# Side-chain recognition between a minibinder and an Lj965 prophage protein

The target was a bacterial Lj965 prophage protein, or possibly one domain of it, and the starting design was a 74-residue helical minibinder. All structures and binding effects described here were computed, not measured.

Target sequence: MADMHLTQAEADALLAMAKHRSDEERYDFPMGGQSLSIPLRSHDHREHFLLDLHRARINLAKVKFQSRARQVVVLARLDLGGAPHRNPDDTEVPAPHLHLYREGYGHRWAYPVPAERFRDVADLWRTLEDFMAYCNIVEPPIIERGLFT

Starting design: NKELRKVSKAIAYLMLTFDLGFYNEDEDEVTEAEVDKLADALQKFLIKRGITAKDLQDSDNIWRAMQEFKKALQ

Backbone model:
Amino acid sequence: MADMHLTQAEADALLAMAKHRSDEERYDFPMGGQSLSIPLRSHDHREHFLLDLHRARINLAKVKFQSRARQVVVLARLDLGGAPHRNPDDTEVPAPHLHLYREGYGHRWAYPVPAERFRDVADLWRTLEDFMAYCNIVEPPIIERGLFT
Amino acid sequence: NKELRKVSKAIAYLMLTFDLGFYNEDEDEVTEAEVDKLADALQKFLIKRGITAKDLQDSDNIWRAMQEFKKALQ
Repeated sequence: MADMHLTQAEADALLAMAKHRSDEERYDFPMGGQSLSIPLRSHDHREHFLLDLHRARINLAKVKFQSRARQVVVLARLDLGGAPHRNPDDTEVPAPHLHLYREGYGHRWAYPVPAERFRDVADLWRTLEDFMAYCNIVEPPIIERGLFT
Repeated sequence: NKELRKVSKAIAYLMLTFDLGFYNEDEDEVTEAEVDKLADALQKFLIKRGITAKDLQDSDNIWRAMQEFKKALQ
């Protein structure tokens, strides 16, 4: 597909790489219809990542958390709420589901959310914390929980 | 050309599956027809701007092209 093709080993390494906030900005957890993209970096500053948060305008339970590398490569995306996802092999995975980079497919593959890593998907704040841990964000950005989490 | 089409299709898929100012918040399964349609428009945009597949091997250039394309669609 895109020339930003990663081998699976490269993508796995980037997902597992320790990530640190790139700034000391205070961010608000998104309100309905809002998106947020927060810069992260590797310890040695050689890799750059984004943590994306999005909350749907109409269905406020429909939330997405996403980790990207190198501006445009989706490493992981957690979808809370919404429709089932149809994988390239024609199977469907209901929400919540976890998209993971798969070489040759980008982020087209989704899997059941691993219960050992996501302890309470009904709790948006806890799930954000679990997602950041899943992506090995060791120095998380400063995100205000807000009134509507 | 063939390489530019591959890049355009990958970028179109990214735009349609995440909110880069284009994402449908009621996210349903993205069809191949939707991807092809957006990829056609993007490829024409890139050709008009003289942007090649080689230019788009750099992720920063990909990001910039996406932002400029989004502005052109507005």

The binder lay across a surface of strands and loops. On its first helix, Y13 packed against target H107 and R108, L14 against target V72, and F18 against target D52 and Q66, while T17 hydrogen-bonded to target R77 and H107. A binder loop carrying Y23, E25, D26 and E29 met a largely basic region that included target R57, K62, K64 and R86. On the binder's fourth helix, S59, I62 and W63 faced target M4 and the stretch from R70 to V72.

Each step mutated the baseline, meaning the best design up to that point.

## Step 1: Y13K

Applied to the starting design, Y13K was predicted to disfavor binding strongly. The tyrosine had rested against target H107 and R108, both good partners for an aromatic ring. Lysine removed the ring and brought a positive charge toward the arginine, either of which may explain why no reliable pose emerged. The mutation was discarded.

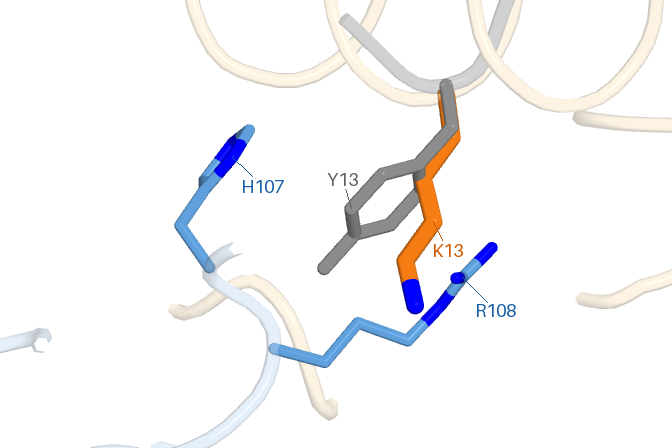
Y13K overlaid on the earlier pose near target H107 and R108, with the old side chain gray, the new one orange and target residues blue. Here and below, any dashes link polar atoms that lie close in one sampled model; a bond that most other predictions lack is treated as absent in the text.

## Step 2: S59L

The model returned greatly impaired binding for S59L. Binder S59, on the fourth helix, had packed against target R70 and hydrogen-bonded to its backbone. A leucine side chain cannot make that bond, a plausible cost, although the variant's placement was too uncertain to confirm it. Serine stayed.

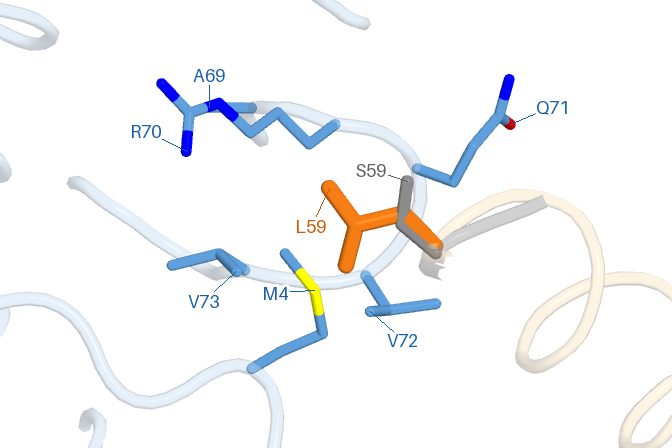
S59L overlaid on the earlier pose near target M4, R70 and V72.

## Step 3: S59F

S59F yielded a binder expected to grip the target less firmly than the baseline, though the setback was smaller than with leucine. Phenylalanine also lacks a hydroxyl for the backbone of target R70, and its ring gave no dependable binding mode in exchange. It was not kept.

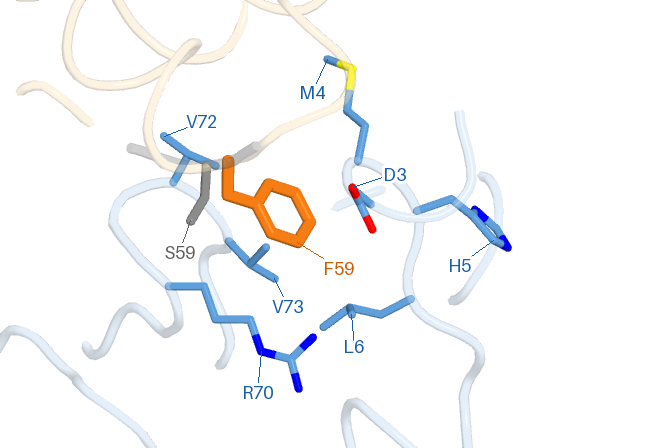
S59F with target M4, H5, R70 and V73.

## Step 4: S59E and D60I

Predicted affinity fell after S59E and D60I. The pair replaced the serine bonded to target R70 with a longer, charged residue, and an aspartate that grazed target Q71 with a hydrophobic one. The complex could not be placed with confidence, and neither mutation could be blamed alone. Both were dropped.

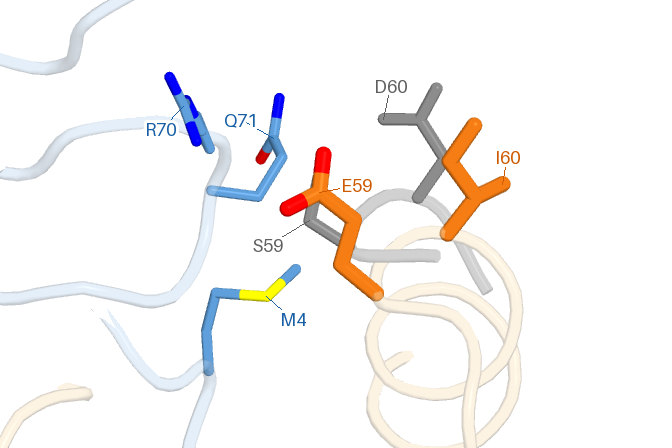
S59E and D60I with target M4, R70 and Q71.

## Step 5: E3D and M66F

Carrying E3D and M66F, the modelled complex appeared less stable than the baseline. Binder E3, on the first helix, had no persistent target contact, and M66, on the fourth, only brushed target V72. Such marginal contacts did not explain the loss or the uncertain pose. The baseline stood.

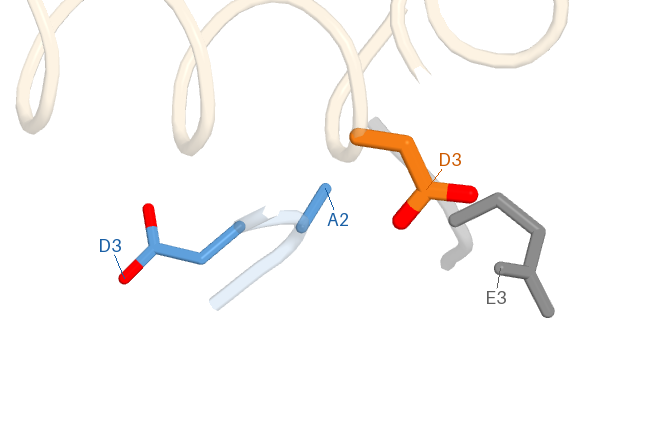
Binder mutation E3D with target A2 and D3.

## Step 6: K9W

K9W was computed to be about equivalent to the baseline. The lysine on the first helix had made no lasting contact, and tryptophan merely skimmed target R108. Elsewhere, binder E25 and D28 gained packing on target H54 and A83, respectively, while binder E29 lost its bond to the target R86 backbone. The large ring apparently had little to hold, and it was not adopted.

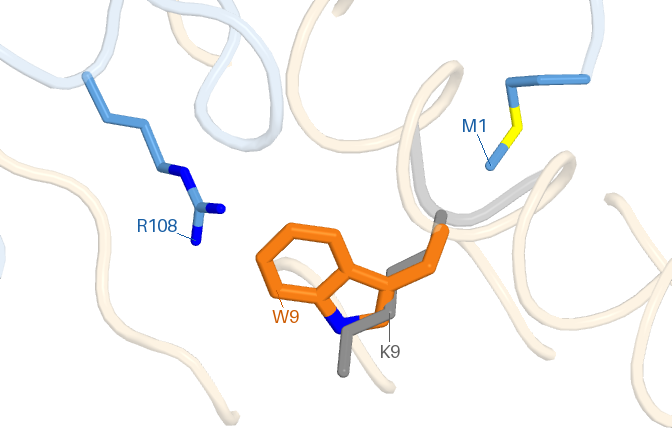
K9W with target M1 and R108.

## Step 7: F18G and S59Y

Together, F18G and S59Y were predicted to favor binding strongly. Binder Y59 gave up the serine's bond to target R70, but packed across target M4, R70, V72 and V73 and hydrogen-bonded to the backbone of target H5. On the first helix, G18 traded the old ring's packing for a backbone hydrogen bond to target Q66. Binder L20 took over packing on target D52 and Q66, and also replaced binder Y23 against target K64.

Tyrosine offers both a broad ring and a hydroxyl, which may distinguish it from the other residues tried at position 59. Those were all tested with F18 present, however, so the credit could not be divided. The double mutant became the baseline.

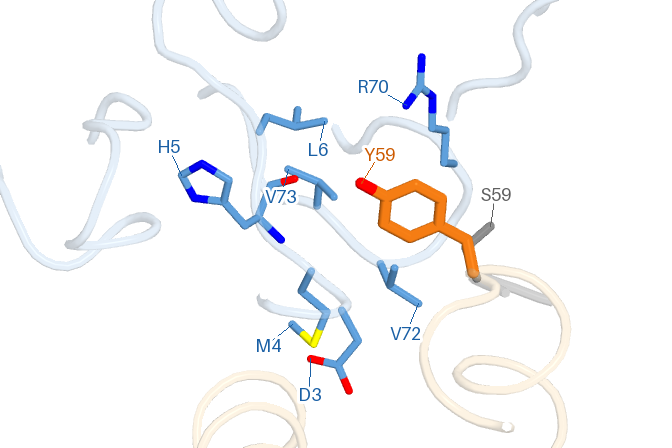
S59Y with target M4, H5, R70, V72 and V73.

## Step 8: E25M

For E25M, the model indicated severely impaired binding. In the new baseline, this loop glutamate packed on target H54 and A56, formed a salt bridge with target R57 and bonded to its backbone, and used its own backbone to reach target K62. Methionine removed a charge that probably suited these basic surroundings, and no trustworthy pose remained. Glutamate was retained.

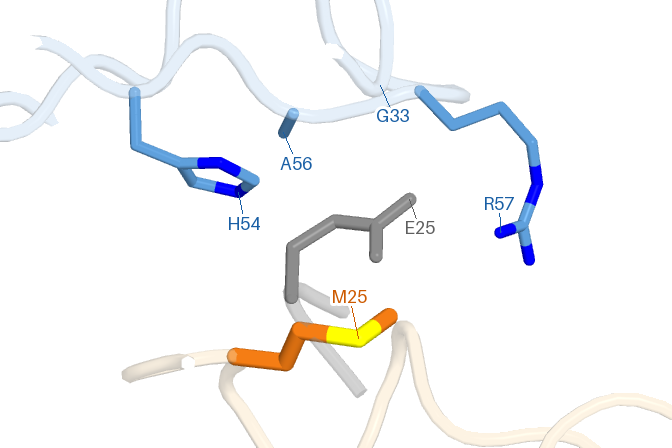
E25M with target H54, A56 and R57.

## Step 9: T17Q and M66Y

T17Q with M66Y yielded a binder predicted to hold the target far less firmly. Binder T17 had bonded to target R77 through its backbone and to target H107 through its side chain, whereas M66 lay at the fringe of target V72. Both replacements were larger and may have crowded the interface, but without a well-defined pose the cause stayed open. Neither was kept.

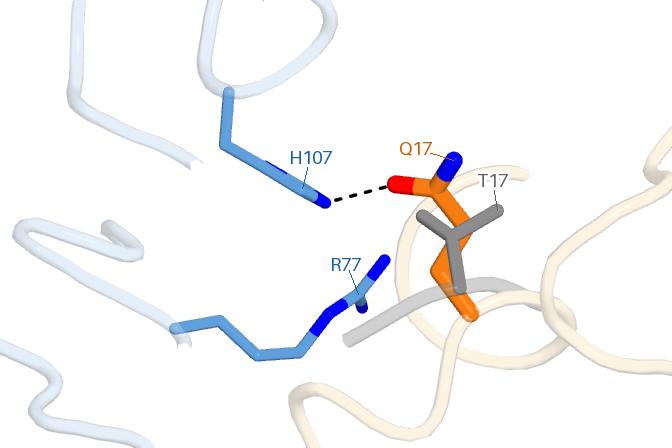
T17Q with target R77 and H107.

## Step 10: L14F

Computed affinity improved after L14F. The leucine on the first helix had packed against target M4 and V72. Phenylalanine preserved those contacts and extended to target R68 and V74, suggesting that its broader ring covered a largely nonpolar patch more fully. F14 entered the baseline.

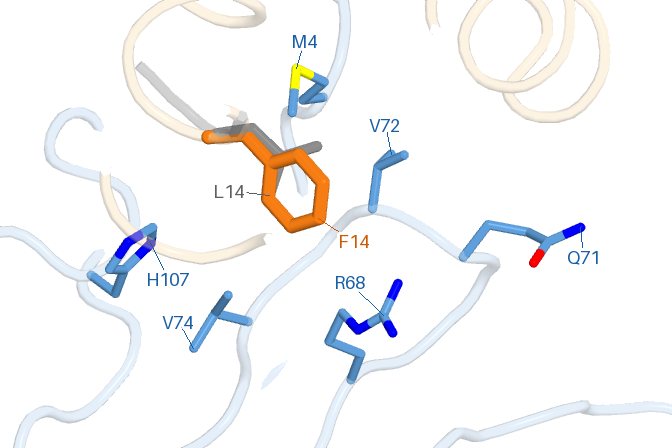
L14F with target M4, R68, V72 and V74.

## Step 11: W63T

With W63T, the predicted complex appeared less stable. The tryptophan on the fourth helix had covered target Q71 and V72, whereas threonine only hydrogen-bonded to Q71. The binder shifted, bringing its Y13 against target G106 and adding bonds from its Y13 and T17 to target H107. Its loop meanwhile lost salt bridges to target R57 and K62. The indole probably helped to seat the whole binder, and it stayed.

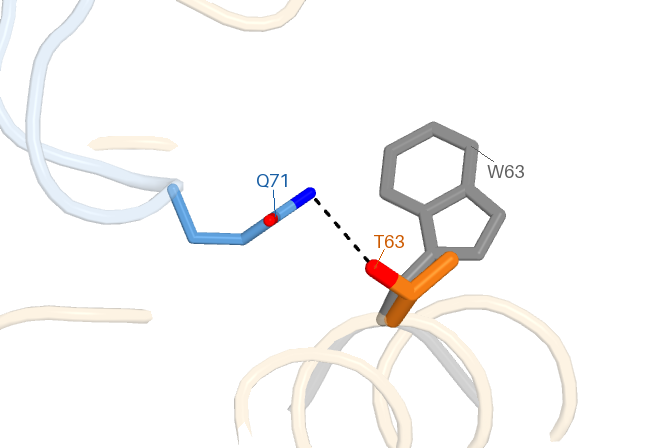
W63T with target Q71, the old binder overlaid on the new pose.

## Step 12: T17D

T17D came out stronger than the baseline in the prediction. Aspartate kept the threonine's hydrogen bonds to target R77 and H107, and added a salt bridge to R77 and packing on H107. A short acidic side chain thus seemed well matched to this site. Farther away, binder A10 gained packing on target D3, and the backbone of binder L56 bonded to target H5. D17 was carried forward.

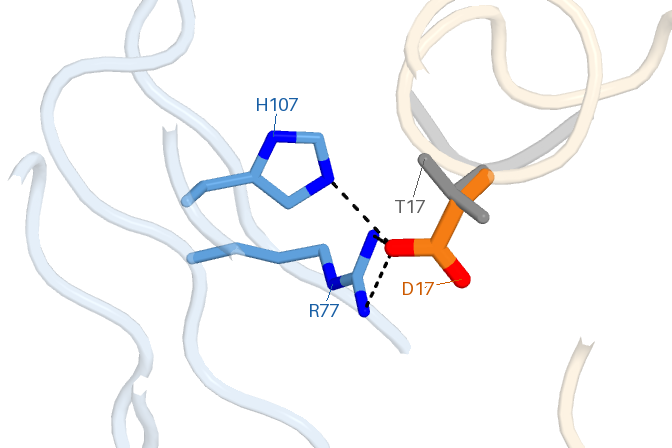
T17D with target R77 and H107.

## Step 13: A10R and E29D

Applied together, A10R and E29D were predicted to disfavor binding heavily. Binder A10, on the first helix, had packed on target D3 and M4. Arginine instead formed a salt bridge with D3 and engaged target H5, while in the binder loop D29 kept the glutamate's contacts with target H85 and R86.

However, the bonds from binder L56 to target H5 and from binder Y59 to the target M4 backbone disappeared, as did the salt bridge between binder D26 and target R57. Some new packing elsewhere did not compensate. Arginine may have disturbed the target's N-terminal segment, though it was never tested alone. The pair was rejected.

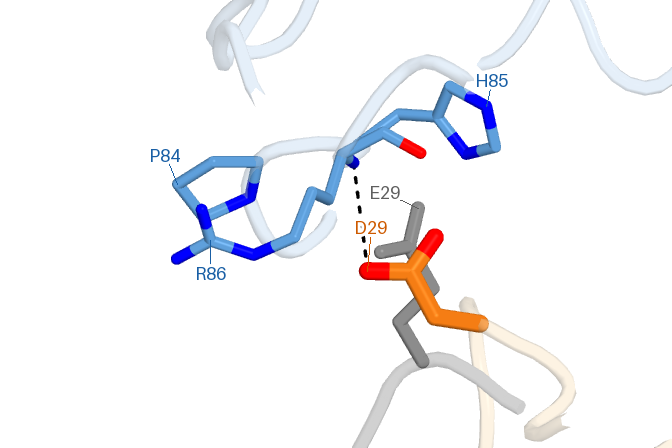
E29D with target P84, H85 and R86.

## Step 14: E25P

Modelling of E25P pointed to impaired binding. By now binder E25 only packed on target H54. Proline did the same, and binder I62 gained packing on target M4, so the contacts did not account for the decline. Lost negative charge, as with methionine, or a stiffer loop may have contributed. The baseline was unchanged.

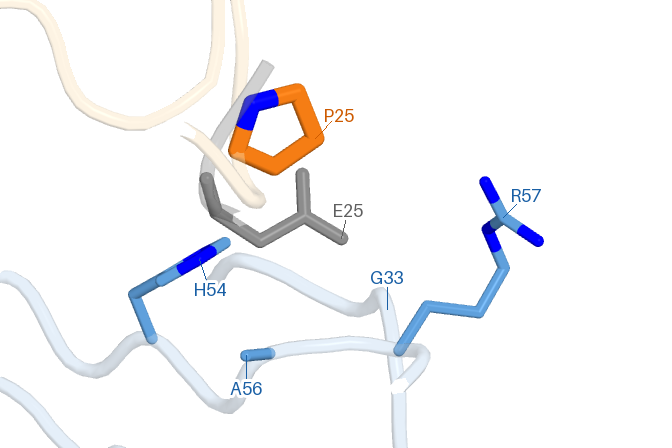
E25P with target H54, A56 and R57.

## Step 15: D26E

D26E gave a binder expected to grip the target less firmly. The loop aspartate had formed a salt bridge with target R57. The longer glutamate instead bonded to the backbones of target R57 and I58 and packed on I58. Despite some gains elsewhere, binder A10, F14 and L56 lost contacts with target D3, M4 and H5, respectively. Reach apparently mattered as well as charge, and aspartate stayed.

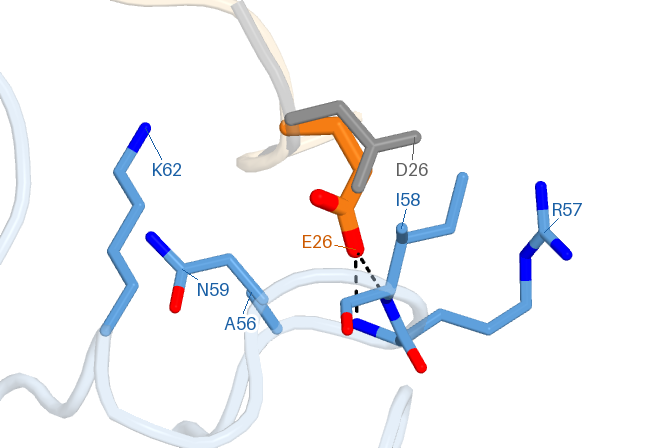
D26E with target R57, I58 and K62.

## Step 16: F14M

Predicted affinity dropped sharply after F14M. Methionine still touched target M4, R68 and V72 but missed V74. Binder I62 also left target V72, and binder L56 lost its bond to target H5, although binder L20 gained target D52. A flexible chain seemed a poor substitute for the flat ring, which was retained.

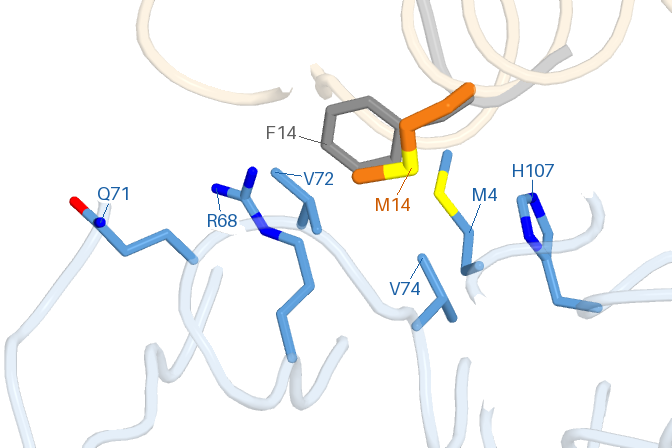
F14M with target M4, R68, V72 and V74.

## Step 17: F14L and I62L

Carrying F14L and I62L, the computed complex appeared much less stable. Binder L62 packed on target V72 just as isoleucine had, but L14 kept only V72 among the phenylalanine's partners. Binder L20 gained contacts, while binder A10, D26 and L56 lost theirs. Step 10 suggested that removing the ring contributed, though a cost from I62L could not be excluded. Both were discarded.

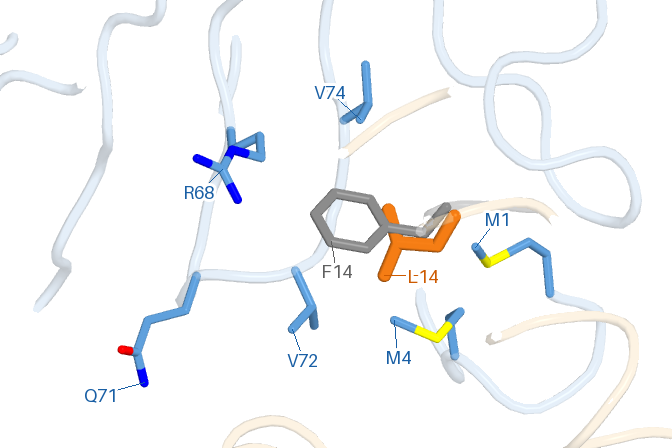
F14L with target M4, R68, V72 and V74.

## Step 18: K9D and E25I

K9D with E25I was predicted to be weaker than the baseline. Binder D9, like the lysine before it, only grazed target R108. Binder I25 lost the glutamate's packing on target H54, and the bond from binder L56 to target H5 vanished. The result fitted the other replacements of E25, but K9D might have shared the blame. Neither was adopted.

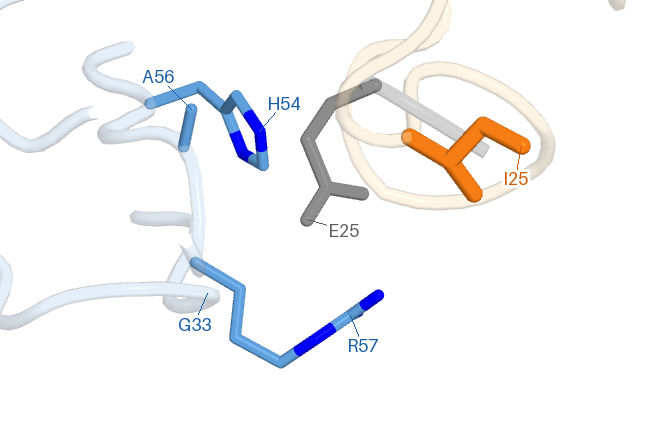
E25I with target H54, A56 and R57.

## The resulting design

The best design was the baseline reached in step 12, carrying L14F, T17D, F18G and S59Y. It was predicted to bind far better than the start, with a confidently modelled interface.

Final design: NKELRKVSKAIAYFMLDGDLGFYNEDEDEVTEAEVDKLADALQKFLIKRGITAKDLQDYDNIWRAMQEFKKALQ

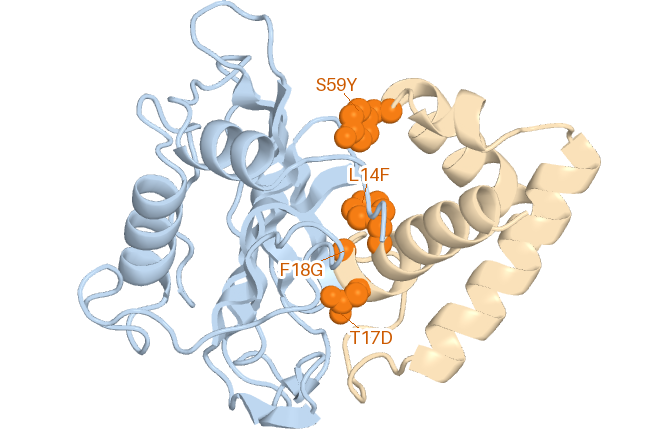
The final complex, with the target pale blue, the binder pale orange and the side chains that differ from the start as orange spheres.

## What the target wanted from a binder

The predictions favored aromatic cover for the surface around target M4 and V72: phenylalanine at binder position 14, tryptophan at 63, and tyrosine at 59, which also reached the target backbone. That tyrosine was favored in combination with glycine at 18, which left binder L20 packed against target K64 and Q66. Binder Y13 supplied another ring against target H107 and R108.

Near the target's basic residues, the predictions favored acids of suitable length: aspartate at binder position 17 for target R77 and H107, aspartate at 26 for target R57, and glutamate at 25 beside target H54.

They argued against lysine at binder position 13, aliphatic residues at 14, threonine at 63, nonpolar residues at 25 and a longer acid at 26. Enlarging A10 or M66 was suspect, though tested only in pairs, and added bulk at position 9 brought no benefit. Several variants with weaker predicted binding gained a polar contact while losing others, so a new bond was best judged by its effect on the whole interface.